# Reading a nanobody interface against a Streptomyces DUF6881 protein

The target, a DUF6881 domain-containing protein from Streptomyces: MERAKFVEYWKVDWLHDFQNEPTRFYSEIGHDGYEVRKIQHYRDGRRLKADEFHESAEIGLSEIPVGAIEDVASQPDFAACLINREEFEQAWQSASWSTGVSGSPSKET

The starting binder, a nanobody: EVQLVESGGGLVQPGGSLTLSCAASGSTSNIGDMAWYRQAPGKKRELVAGIKIRGKTAHMDSVKGRFTISRDNAKNSVYLQMNSLRAEDTAVYYCAARVWFSLYSEMYWGQGTLVTVSS

In silico complex, binder last:
């Protein structure tokens, strides 16, 4: 048994009155603490997703380790919990790539 | 509150070279990836190249081998070395930076610098 990679899945709700900012995030967090996939839900019903090869001006993956979920949950107006892969994948399947500017700002060369 | 200022655009002959520069100022502590986009008349703005804080890069296929993106994190600056320029590279080039606010990010844009490739 090699070192297994333990992936975390986060669901985070952000309570605010902004019209055009996300209200919910789903994140797949890799074993090194970086986001691997992300979904953003908006007040108007849009559900955007991103991965390493498909980022946009509207949605991108964190470039620093995301830290502990407890640090997010301690912030005002945020509620955060771990979810399982199945819930994440259902949210992923219902999301669309961004319709903003085309292409990804990051890609391995 | 991040401001991006591009420089280095201009007129160049086909086959020539230019270096674009962009410096970020203001609240720069949470800048993530930086990128160059371009927009030719009548076309959508398109990503040319991007670079992450830790140096990982990506380039659109039509510029691979000709353009190279780089950054200097100490100066909060990003550069685009453009070699073997072609007429189809003519466009306004925009610097962009992703700034993180806790769990979300916003893209900030420069005003653009014109690159014209013409004999």

The site centers on a target loop running through Glu55, Leu61, Ser62, Glu63, Ile64 and Val66, beside strands bearing Trp10, Trp14, Phe25 and Lys38. Every complex here is a model, and every outcome a prediction rather than a measurement. Swaps are always in the binder, and numbering runs sequentially along each chain.

## 1. Trp100 to Arg

Is swapping Trp100 to Arg, in CDR3, predicted to strengthen or weaken binding? To weaken it. The tryptophan lies against target Gly60, Leu61 and Ser62, while the arginine variant finds no reliable pose. A flexible, charged chain is probably a poor substitute for a broad ring, and Trp100 stays.

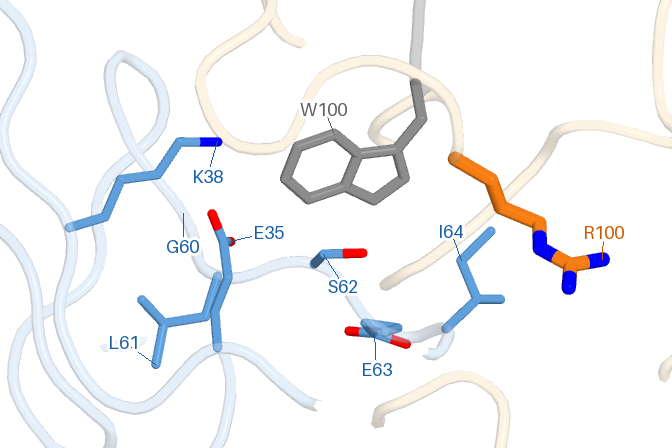
Trp100 to Arg, overlaid on the earlier pose near target Gly60, Leu61 and Ser62, with the old side chain gray, the new orange and target residues blue. Only one of the repeated predictions is pictured each time, with dashes for its possible hydrogen bonds; the discussion ignores those that don't recur across predictions.

## 2. Lys52 to Arg

Is Lys52 to Arg, in CDR2, neutral for binding? No, it is predicted to be detrimental. Lysine forms salt bridges with target Glu55 and Glu63. Arginine keeps the charge, yet the variant cannot be placed with confidence, suggesting that shape matters too. We keep lysine.

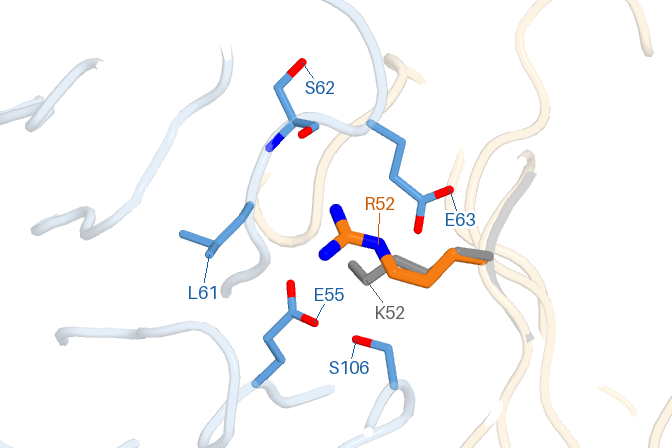
Lys52 to Arg, overlaid on the earlier pose near target Glu55 and Glu63.

## 3. Arg98 to Thr

Would swapping Arg98 to Thr, in CDR3, improve our binder? Yes, predicted binding improves, and this becomes the best design so far. Arginine hydrogen-bonds to the backbone of target Ser56, whereas threonine has no lasting contact. The pose shifts: binder Trp100 now touches and hydrogen-bonds to target Glu63, while binder Lys52 lets go of it. The shorter side chain may allow a better seating.

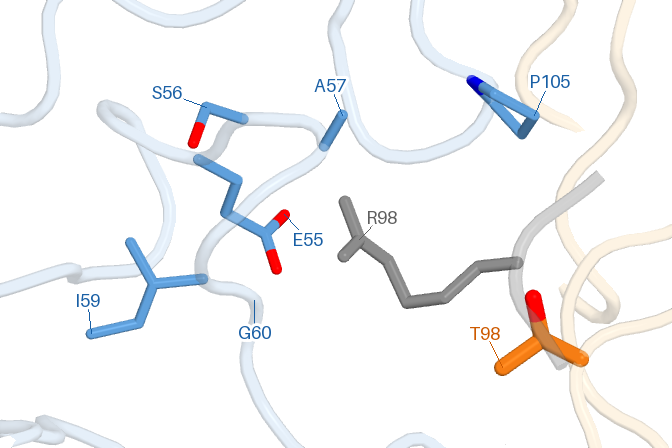
Arg98 to Thr, with target Glu55, Ser56 and Ala57.

## 4. Trp100 to Ser

Does Trp100 to Ser reduce affinity? Yes, predicted affinity falls sharply. Tryptophan now spans target Leu61 through Ile64, and with serine no dependable pose emerges. So small a side chain presumably leaves that stretch uncovered.

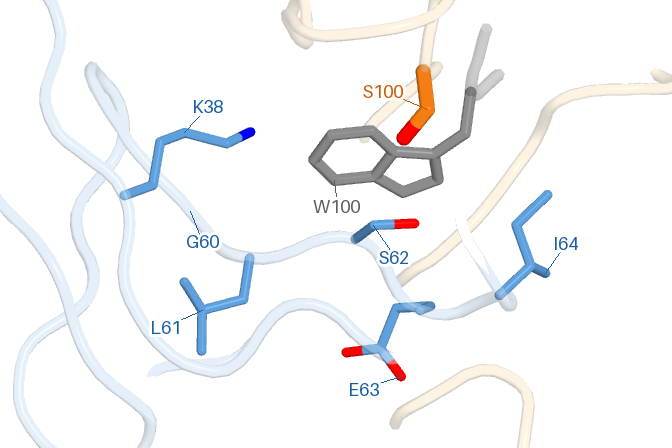
Trp100 to Ser, with target Gly60 through Ile64.

## 5. Lys56 to Tyr

Which word fits Lys56 to Tyr: beneficial, detrimental or neutral? Neutral, by prediction. In the current pose, neither residue at this CDR2 position holds a steady contact with the target, so there seems little to gain or lose. Lysine remains.

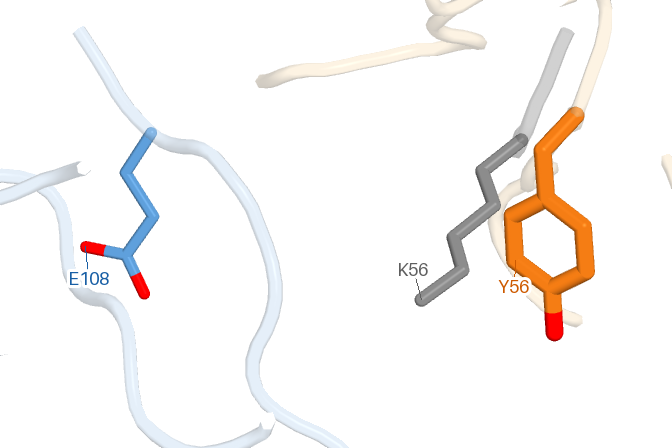
Lys56 to Tyr, with target Glu108.

## 6. Trp100 to Thr

Should we expect Trp100 to Thr to strengthen or weaken binding? The prediction is much weaker binding. The ring's packing along the target loop gives way to an uncertain pose. Threonine has a methyl group that serine lacks, but apparently still offers too little surface.

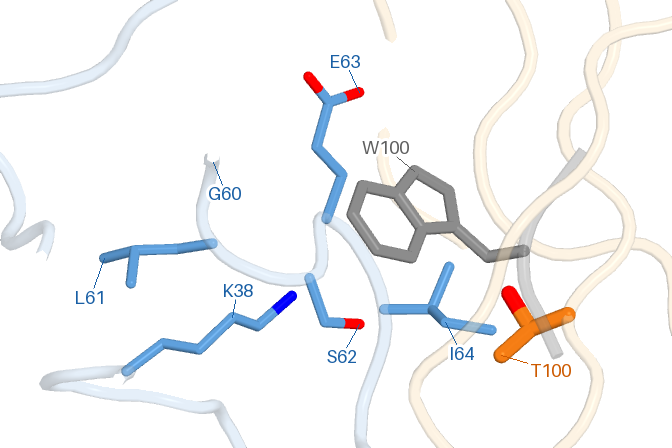
Trp100 to Thr, with target Lys38 and Gly60 through Ile64.

## 7. Asn30 to Ser

Is Asn30 to Ser, in CDR1, a neutral change? Yes, predicted binding is about the same, and asparagine stays. Both residues only graze target Ile64. The salt bridge from binder Lys52 to target Glu55 also disappears, at no evident cost.

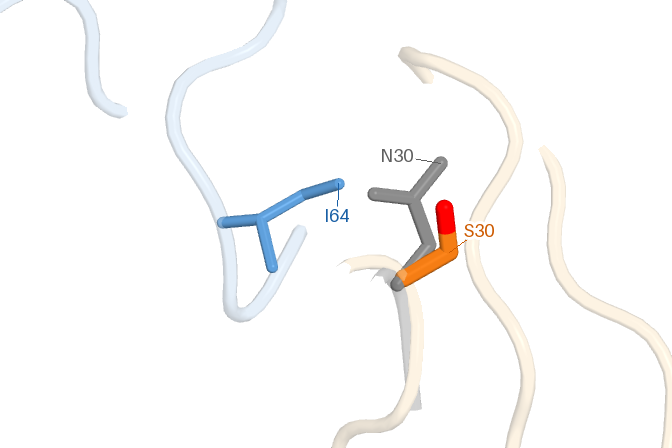
Asn30 to Ser, with target Ile64.

## 8. Lys52 to His

Would Lys52 to His improve on the best design so far? No, it is a large predicted setback. Lysine pairs with target Glu55 and hydrogen-bonds to the backbone of target Ser106; the histidine variant has no convincing placement. Histidine is shorter and mostly uncharged, which may matter, though step 7 suggests that the salt bridge is not the whole explanation.

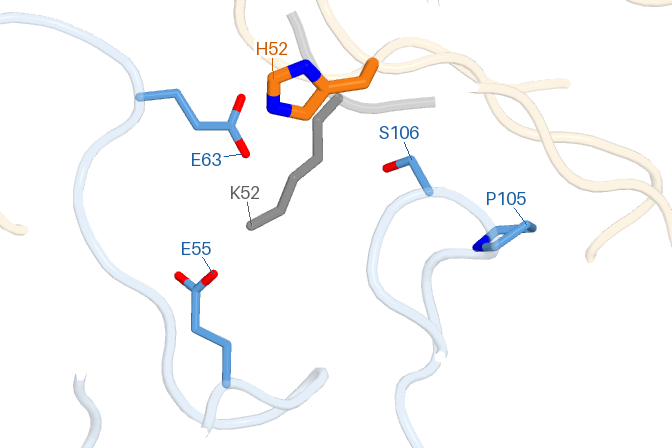
Lys52 to His, with target Glu55, Glu63 and Ser106.

## 9. Lys52 to Ile

Does Lys52 to Ile lower affinity? Yes, computed affinity drops steeply. Isoleucine can make neither of lysine's polar contacts, and the pose becomes unreliable. Taken with arginine and histidine, this suggests a preference for a slender chain ending in a compact positive charge.

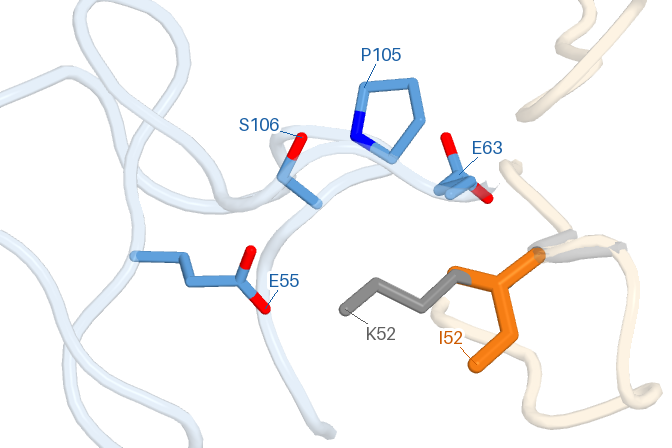
Lys52 to Ile, overlaid on the earlier pose near target Glu55 and Ser106.

## 10. Trp100 to Gln

Would you call Trp100 to Gln beneficial, detrimental or neutral? Strongly detrimental, in the model. Glutamine could in principle replace tryptophan's hydrogen bond to target Glu63, yet no trustworthy pose results. A donor without the ring appears insufficient.

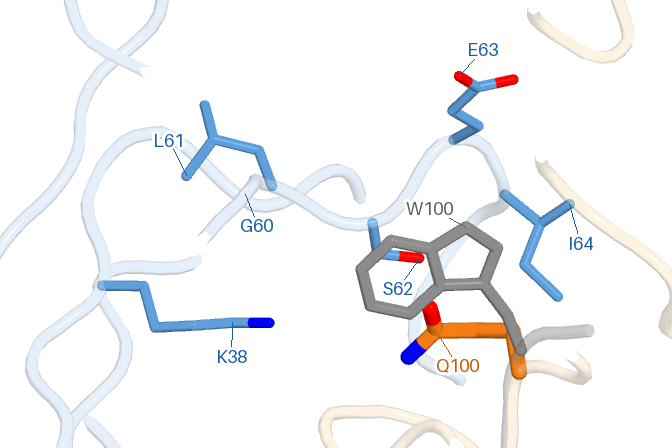
Trp100 to Gln, with target Ser62, Glu63 and Ile64.

## 11. Ser102 to Trp

Is Ser102 to Trp, in CDR3, predicted to tighten or loosen binding? To loosen it greatly, so serine stays. Its backbone hydrogen-bonds to target Ser62, and its hydroxyl to the backbone of target Val66. With tryptophan the placement is uncertain, perhaps because the hydroxyl is gone and the ring crowds a close approach.

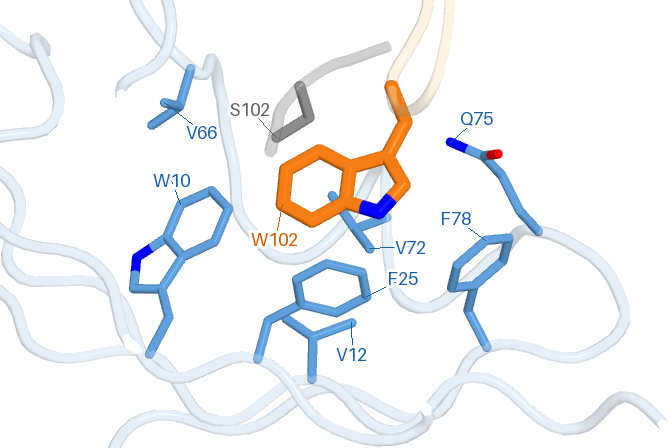
Ser102 to Trp, with target Phe25, Val66, Val72 and Gln75.

## 12. Trp100 to Met

Is Trp100 to Met neutral as far as binding goes? No, it is predicted to be very harmful. Methionine is hydrophobic and fairly long, but yields no secure pose where tryptophan covers target Leu61 through Ile64. Hydrophobicity alone does not seem to suffice.

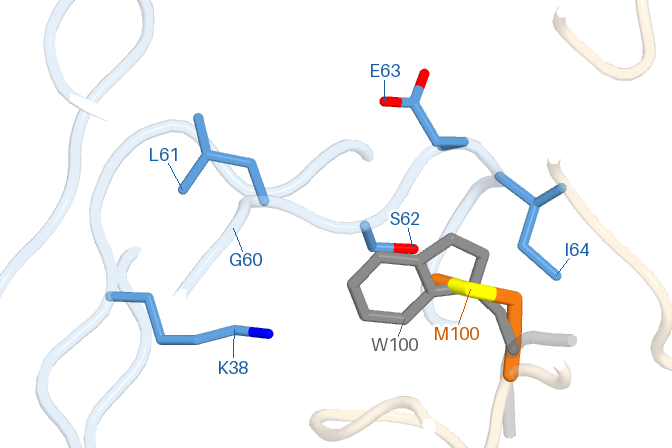
Trp100 to Met, with target Leu61 through Ile64.

## 13. Leu103 to Val

Would swapping Leu103 to Val, in CDR3, give us a better binder? Yes, it is a predicted improvement, and we carry it forward. Valine gives up leucine's contact with target Ser27, but keeps those with Trp10, Glu35 and Val66, and the backbone hydrogen bond to Lys38.

Binder Ser102 now nestles against target Val66 and binder Lys52 against target Glu63, although binder Trp100 loses its hydrogen bond. The smaller side chain may let CDR3 fit more snugly.

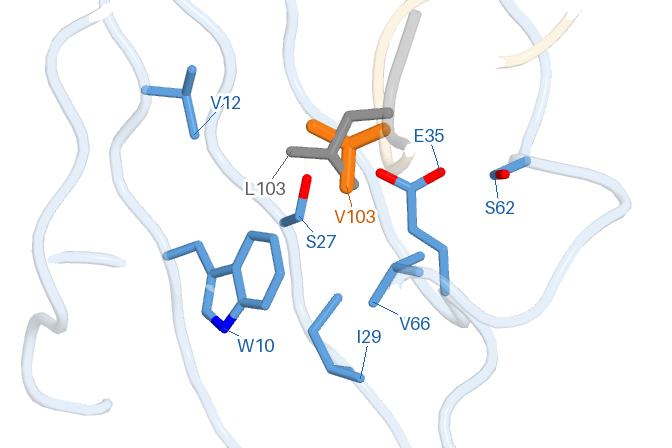
Leu103 to Val, with target Trp10, Ser27, Glu35 and Val66.

## 14. Tyr104 to His

Does Tyr104 to His, in CDR3, cost affinity? No, predicted affinity holds about steady. Either ring rests on target Phe25 and Phe78, which may explain the tolerance. Binder Trp100 regains its hydrogen bond and binder Val103 reaches target Phe25, but with no clear benefit, so tyrosine stays.

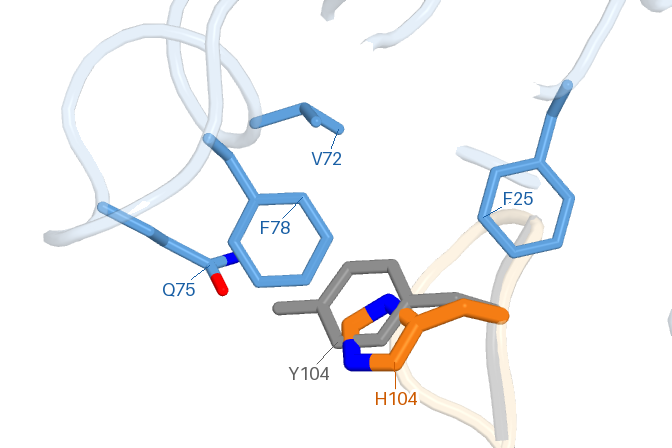
Tyr104 to His, with target Phe25 and Phe78.

## 15. Asp33 to Thr

Is Asp33 to Thr, in CDR1, beneficial, detrimental or neutral? Beneficial, by prediction, making this the best design so far. Aspartate puts a negative charge close to target Glu63. Threonine keeps the backbone hydrogen bond to that glutamate and adds one from its hydroxyl, plausibly turning repulsion into attraction. Binder Trp100 also recovers its bond to Glu63, while binder Lys52 and Ile53 stop pressing against it.

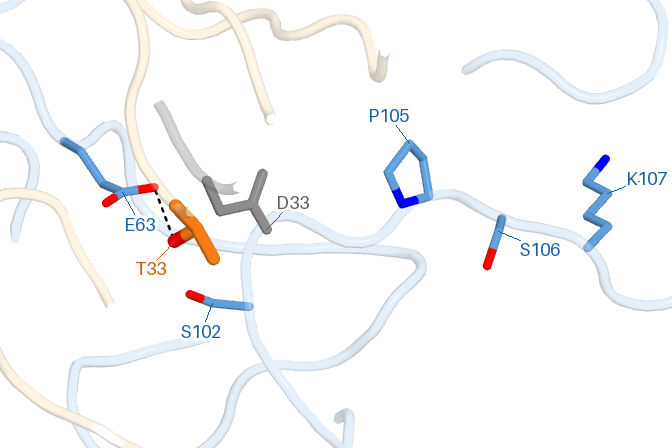
Asp33 to Thr, with target Glu63, Pro105 and Ser106.

## 16. Trp100 to Arg

In this updated binder, does Trp100 to Arg strengthen or weaken binding? It is predicted to weaken it severely. Arginine forms a salt bridge with target Glu35 and a hydrogen bond to Ser62, but sits near positive Lys38 and loses tryptophan's contacts with Leu61 and Glu63.

The pose shifts, and binder Ser102 trades its hydrogen bonds to target Ser62 and Val66 for one to Gln75. The new contacts apparently cannot repay those lost.

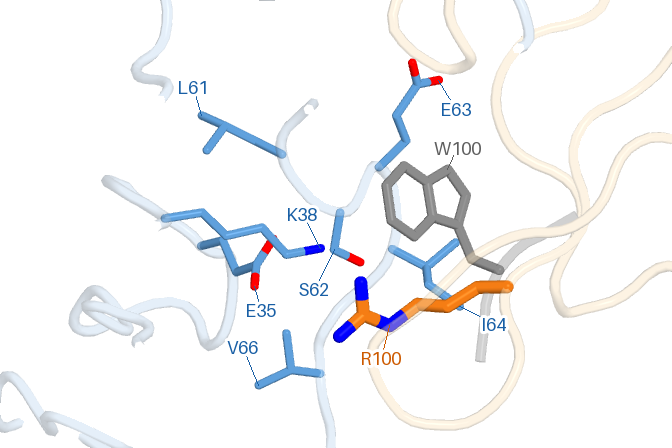
Trp100 to Arg, with target Glu35, Lys38, Ser62 and Glu63.

## 17. Trp100 to Leu

Is Trp100 to Leu a neutral swap? No, predicted binding is far worse, and tryptophan stays. The leucine variant has no reliable pose, probably because leucine lacks both the flat face that covers the target loop and the ring NH that reaches target Glu63.

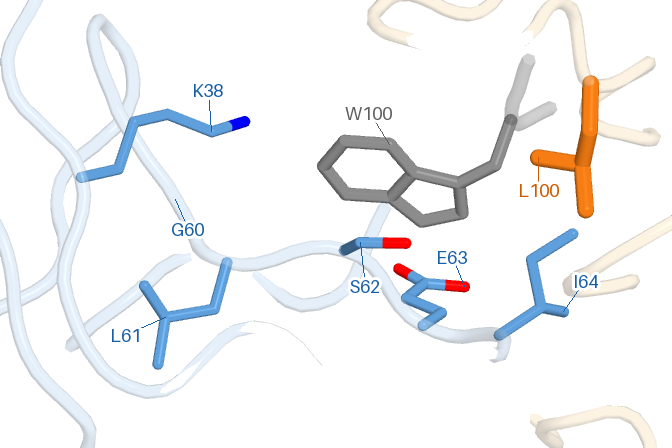
Trp100 to Leu, with target Leu61 through Ile64.

## What this target wants

The best design overall combines Asp33 to Thr, Arg98 to Thr and Leu103 to Val. It is predicted to bind far better than the start, with moderate confidence in the modeled interface.

Its sequence: EVQLVESGGGLVQPGGSLTLSCAASGSTSNIGTMAWYRQAPGKKRELVAGIKIRGKTAHMDSVKGRFTISRDNAKNSVYLQMNSLRAEDTAVYYCAATVWFSVYSEMYWGQGTLVTVSS

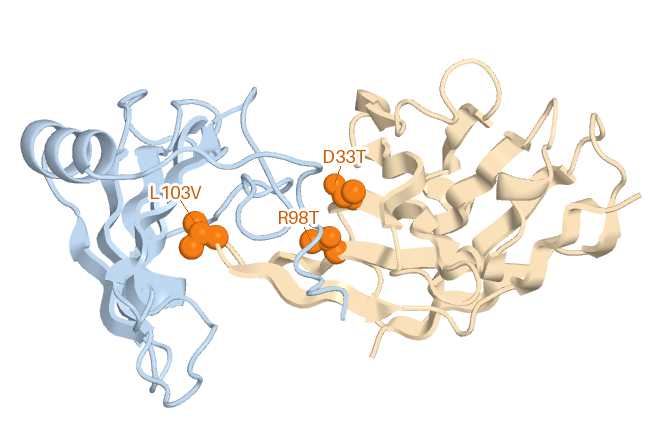
The final complex, with the target pale blue, the binder pale orange and side chains that differ from the start as orange spheres.

The predictions favor a binder whose CDR3 carries most of the interface. They want tryptophan at 100, spread along target Leu61 through Ile64, and a small hydrogen-bonding serine at 102. Position 103 does better with compact valine against target Trp10 and Val66, while 104 accepts either a tyrosine or a histidine ring against target Phe25.

Around that core, the predictions favor binder Lys52 near target Glu55, an uncharged hydrogen-bond donor at 33 facing target Glu63, and threonine over arginine at 98. The swaps tried at binder positions 30 and 56 make little difference. What the predictions discourage is replacing Trp100 or Lys52, even with similar chemistry, adding bulk at 102, or placing a negative charge beside target Glu63.